# Substitutions in a minibinder against a bacterial peroxiredoxin

The target is a bacterial glutathione-dependent peroxiredoxin, an enzyme that reduces peroxides. The sequence used here may cover just one domain.

Target sequence: MTLSVGDKLPDANLLRMGAEDPETISLSPLLAGRKVVIFAVPSAFSGTCTTAHVPSYIRTKPALDQAGVDDVICIAANDPFVMSAWADATGAADAGLLFLSDALSEFTKAVGMDFTAPHVGLINRSKRYGAYVVDGVVKILHIEDNPGMCGISAGEAMLEAIQG

Starting binder, 73 residues: MSMLERLREIFRRMGLSEEVIEDKLRGQRAAMEAVKARKGLSEEEVERRPKFVRIEAWYERLLAEVERERRRR

The site on the target combines a helix bearing F81, V82, S84, A85 and D88 with the strand residues M17 and P22. Loops add F45, the acidic E20, D21 and D79, and a stretch that includes G121, I123 and R125. The binder meets this surface with its second and fourth helices. All structures and effects on binding described here are computed, and none is measured.

1. In the binder's fourth helix, K51 grazes target F81, S84 and A85, while I55 rests against F81. What happens with K51->Y and I55->F together? The modelled interface deteriorates, and the binder cannot be placed reliably. Two aromatic rings may crowd this patch, but neither substitution can be blamed alone.

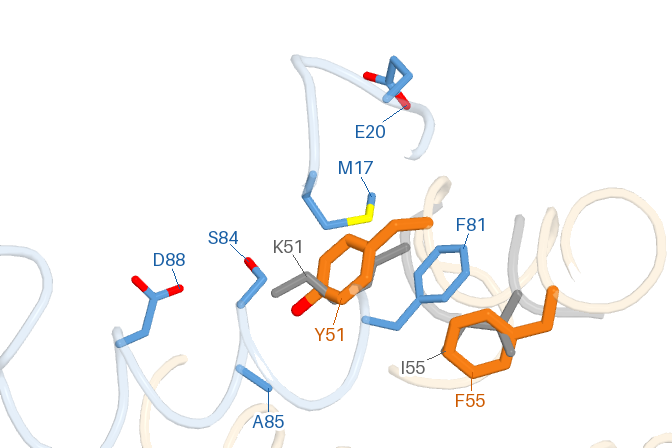
K51->Y and I55->F near target M17, F81, S84 and A85, with old side chains in gray, new ones in orange and target residues in blue. Only one of the repeated predictions is pictured each time, with dashes for its possible hydrogen bonds; a bond that most other predictions lack is treated as absent in the text.

2. Binder W58, in the same helix, lies against target L15 and F81. How does W58->K fare, paired with K51->S at that lightly touching position? The design scores below the parent sequence. Its position on the target is uncertain, so we can only suspect that lysine is a poor replacement for a broad ring on a nonpolar surface.

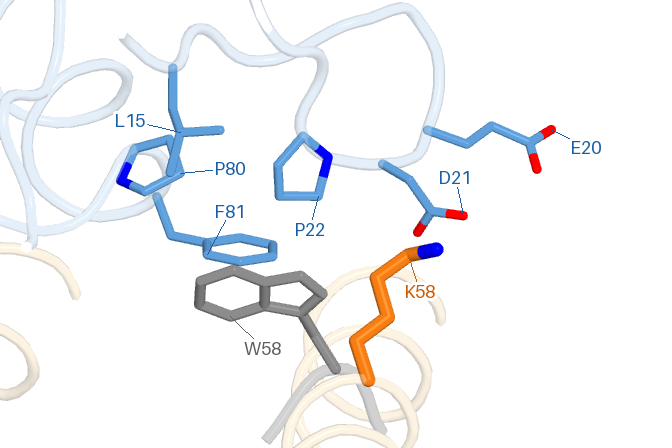
W58->K, overlaid on the parent's pose, near target L15, P22 and F81.

3. On the binder's second helix, A30 touches target F45. Does A30->W make more of that contact? The design is expected to be a weaker binder. No dependable pose emerges, and one possibility is that tryptophan needs more room than this spot offers.

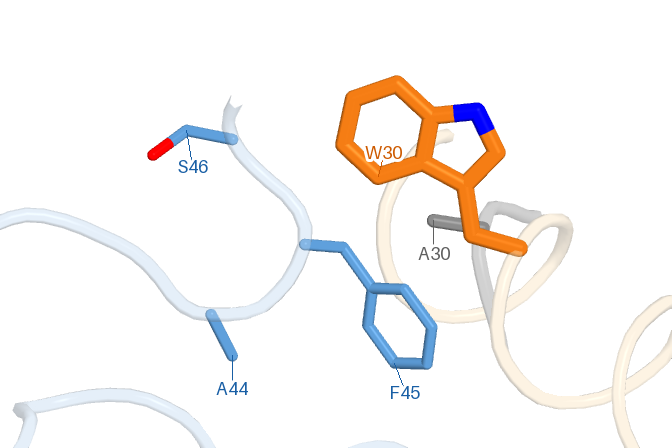
A30->W beside target A44, F45 and S46.

4. Return to binder I55, against target F81. What does I55->K do by itself? It scores below the parent sequence and leaves the binding geometry unresolved. A likely cost is placing a charge where a hydrocarbon side chain covered the ring.

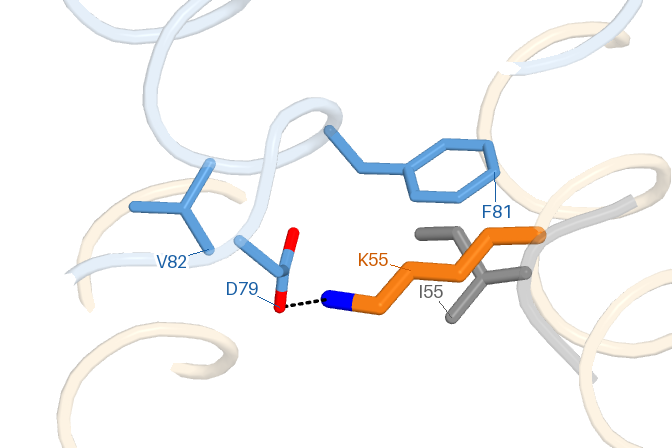
I55->K near target D79, F81 and V82.

5. Binder R38 leans on target D88, and W58 on target L15 and F81. Suppose both become aliphatic, through R38->I and W58->L? The modelled interface deteriorates, with no trustworthy pose to inspect. Losing a positive charge near D88 or shrinking the cover over F81 could each contribute.

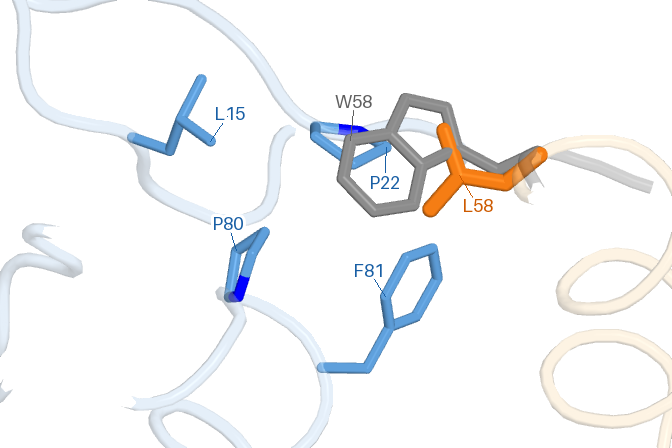
W58->L, overlaid on the parent's pose, near target L15, P22, P80 and F81.

6. Binder I55 meets target F81 with a branched side chain. What if I55->M supplies an unbranched one? The design scores far above the parent sequence and takes its place. M55 still contacts F81, while elsewhere binder E19 reaches target I123, binder D23 hydrogen-bonds to the I123 backbone, and binder R26 meets target G121. Flexible methionine may let the whole binder settle more closely.

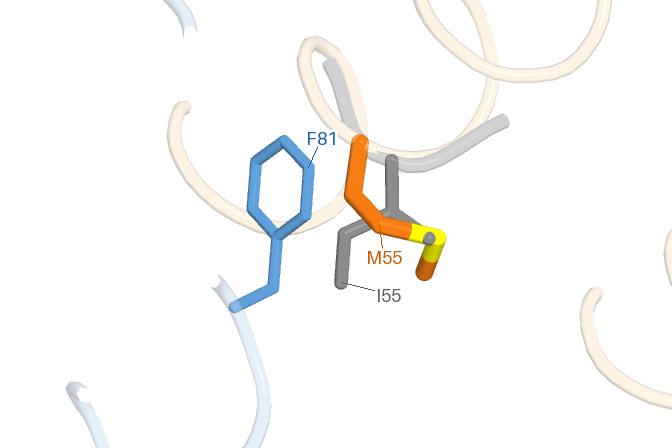
I55->M beside target F81.

7. With binder M55 now on target F81, will the smaller side chain of M55->V serve? The prediction is a weaker binder. Valine still touches F81, which suggests that contact alone is not enough and that reach or flexibility matters.

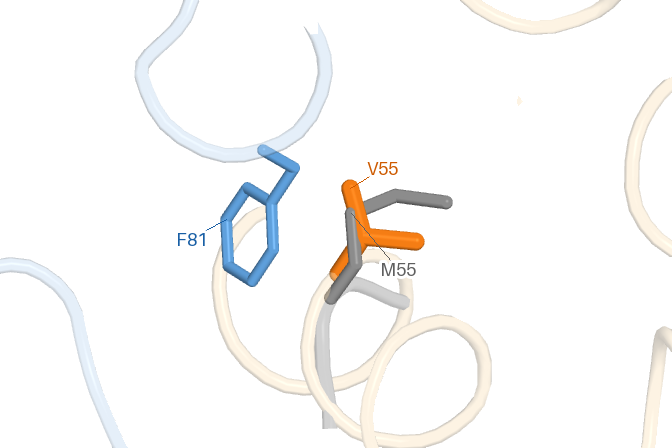
M55->V beside target F81.

8. Binder K24 only brushes target A103. What follows from K24->I along with M55->I, which restores isoleucine opposite target F81? The modelled interface deteriorates sharply, and the binder has no reliable placement. Undoing the methionine gain could well explain this, though K24->I may share the cost.

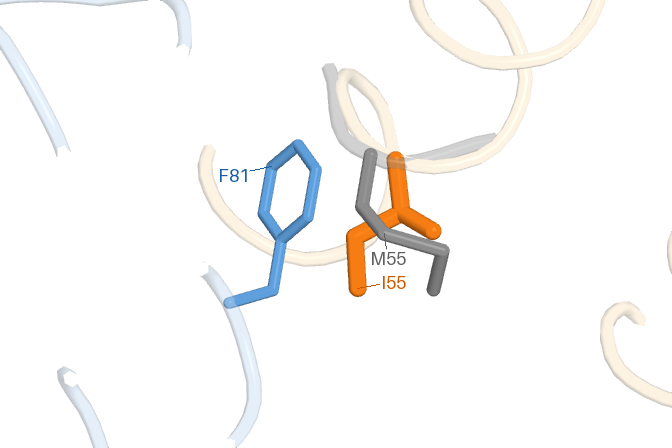
M55->I beside target F81.

9. Binder R48, in the third helix, has no lasting target contact, whereas R61 forms a salt bridge with target D21. Do R48->K and R61->A matter? The design scores about level with the parent sequence, which is retained. Neither new residue engages the target, but binder R54 gains salt bridges to target E20 and D21, perhaps compensating for the lost one.

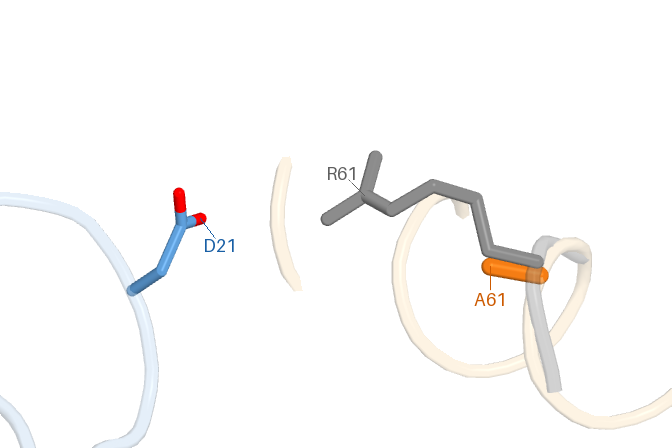
R61->A near target D21.

10. Neither F11 in the binder's first helix nor A57 in its fourth holds a steady contact with the target. What should we expect from F11->Y and A57->R? The modelled interface improves, and both substitutions enter the parent sequence. The new residues make no steady contact either, so the contacts do not explain the gain or tell us which one is responsible.

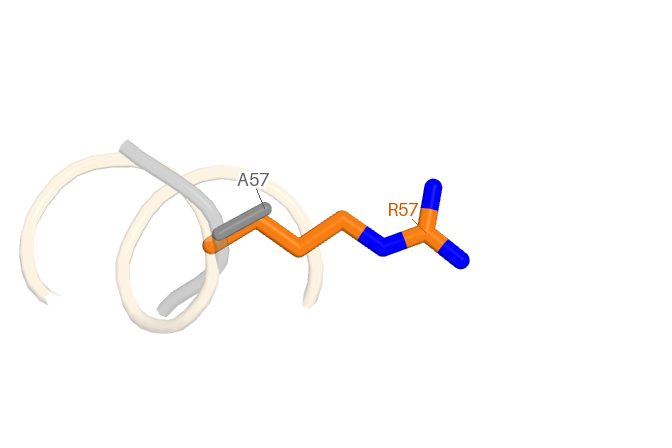
A57->R, with no target residue close enough to be drawn.

11. Binder K51 now hydrogen-bonds to target S84. What comes of exchanging that bond for a nonpolar side chain, K51->L? The design is expected to be a much stronger binder and becomes the parent sequence. L51 nestles against target M17, F81 and A85, and binder Y59 gains contact with F81. Covering this hydrophobic patch appears to be worth more than the hydrogen bond.

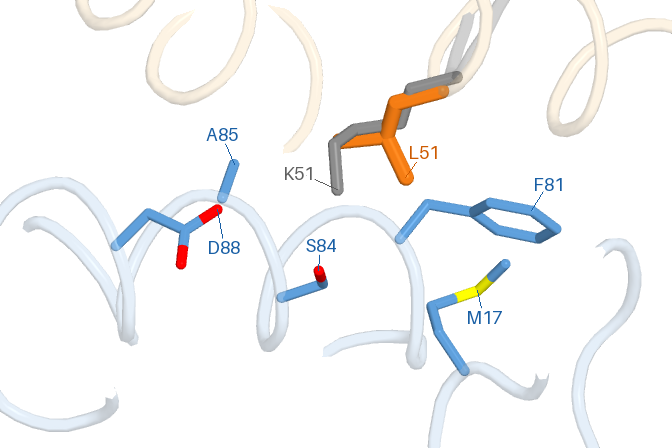
K51->L among target M17, F81, S84, A85 and D88.

12. Binder A31 sits against target F45 and V82. How does this nonpolar surface receive A31->W? The design scores far below the parent sequence. Tryptophan keeps both contacts and adds target F81 and A85, but binder L51 loses target M17 and A85, and binder Q28 loses target V82. The ring seems to win its contacts by displacing other side chains.

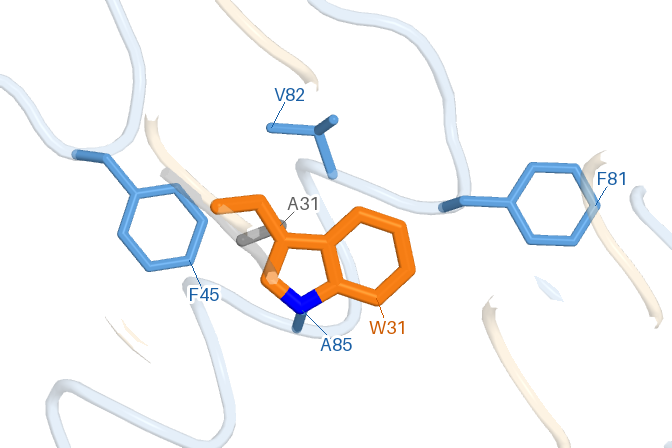
A31->W among target F45, F81, V82 and A85.

13. Binder L51 covers target M17, F81 and A85, and R61 pairs with target D21. What about L51->R with R61->K? The modelled interface deteriorates. K61 preserves its salt bridge, while R51 touches A85, hydrogen-bonds to target S84 and pairs with target D88. Yet position 51 gives up M17 and F81, and binder Y59 also leaves F81, so lost nonpolar packing probably outweighs the polar gains.

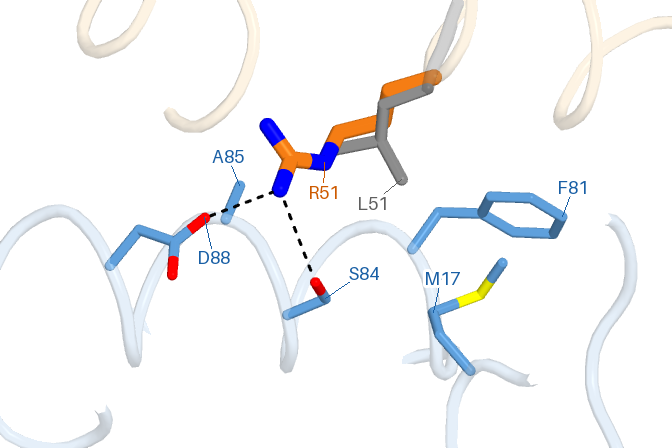
L51->R among target M17, F81, S84, A85 and D88.

14. Now take binder A30, on target F45, and L51, on the same nonpolar patch as before. What do A30->Q and L51->D bring? A much weaker binder is predicted. Q30 still meets F45, but D51 scarcely reaches target F81, and binder Y59 loses that ring. A short, charged side chain on a hydrophobic patch is the likelier cause, although this pair does not isolate it.

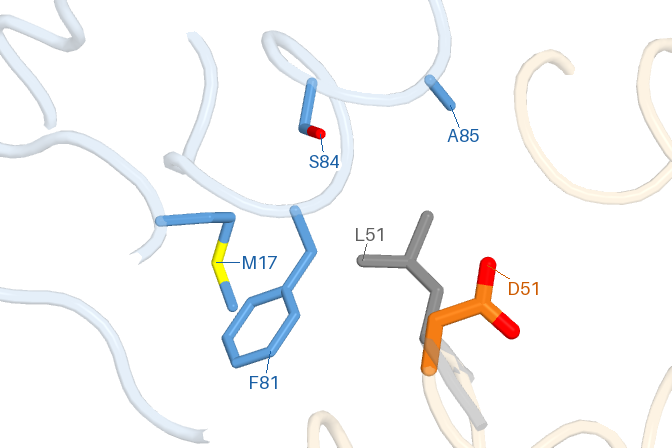
L51->D near target M17, F81, S84 and A85.

15. Binder D23 lies against target I123, hydrogen-bonds to its backbone and forms a salt bridge with target R125. What if D23->N removes the charge? The modelled interface is essentially as good as before, and the parent sequence stays. N23 keeps the I123 contacts and hydrogen-bonds to R125, while binder R26 shifts from target G121 to the V120 backbone. Hydrogen bonds apparently stand in for the charge pair.

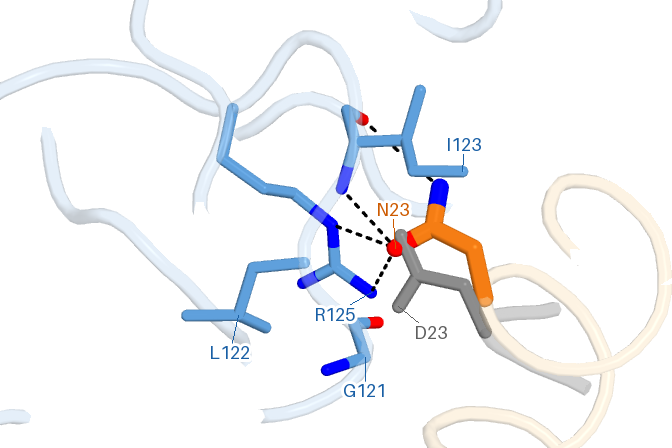
D23->N near target G121, L122, I123 and R125.

16. Binder R54 rests on target E20. Does it matter if R54->K changes the group carrying the positive charge? The design scores about the same as the parent sequence and is not carried forward. K54 keeps the E20 contact and hydrogen-bonds to the backbone of target A19, suggesting that either long, basic side chain suits this loop.

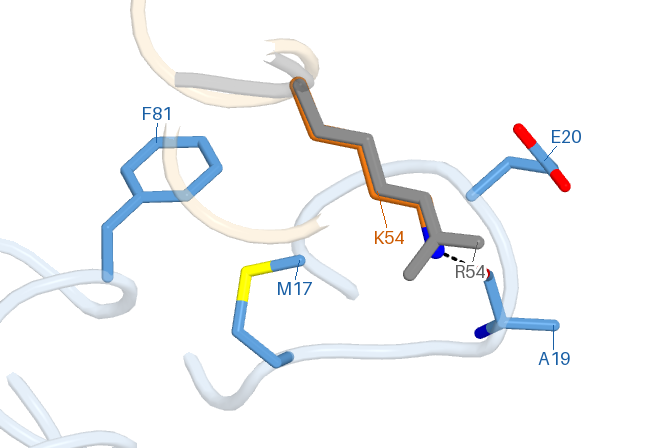
R54->K near target M17, A19, E20 and F81.

The best design overall carries F11->Y, K51->L, I55->M and A57->R. It scores far above the starting binder, and its interface is predicted with confidence.

Final sequence: MSMLERLREIYRRMGLSEEVIEDKLRGQRAAMEAVKARKGLSEEEVERRPLFVRMERWYERLLAEVERERRRR

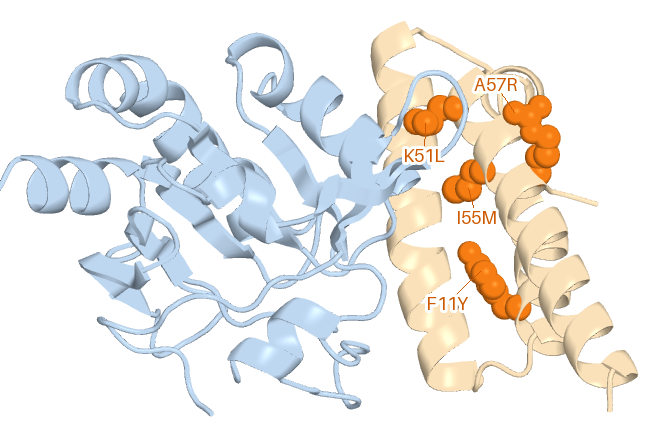
The final complex, with the target in pale blue, the binder in pale orange and the side chains that differ from the start as orange spheres.

What, then, does this target want? The predictions favor nonpolar cover around target F81, supplied by binder L51, M55, W58 and Y59. The clearest preferences are leucine at 51, which also reaches target M17 and A85, and flexible methionine at 55 over isoleucine, valine or lysine. Keeping W58 looks prudent, though it is replaced only alongside other substitutions. Facing target F45, alanine is favored over tryptophan at binder positions 30 and 31.

Around this core, binder Q28 and Y59 hydrogen-bond to target D79, and the polar rim appears more tolerant. Binder position 23 accepts aspartate or asparagine opposite target I123 and R125, and position 54 accepts arginine or lysine beside target E20. Binder Y11 and R57 are favored as a pair, for reasons the contacts do not reveal. The predictions argue against charge at 51 or 55, and against bulk that adds contacts at the expense of existing packing.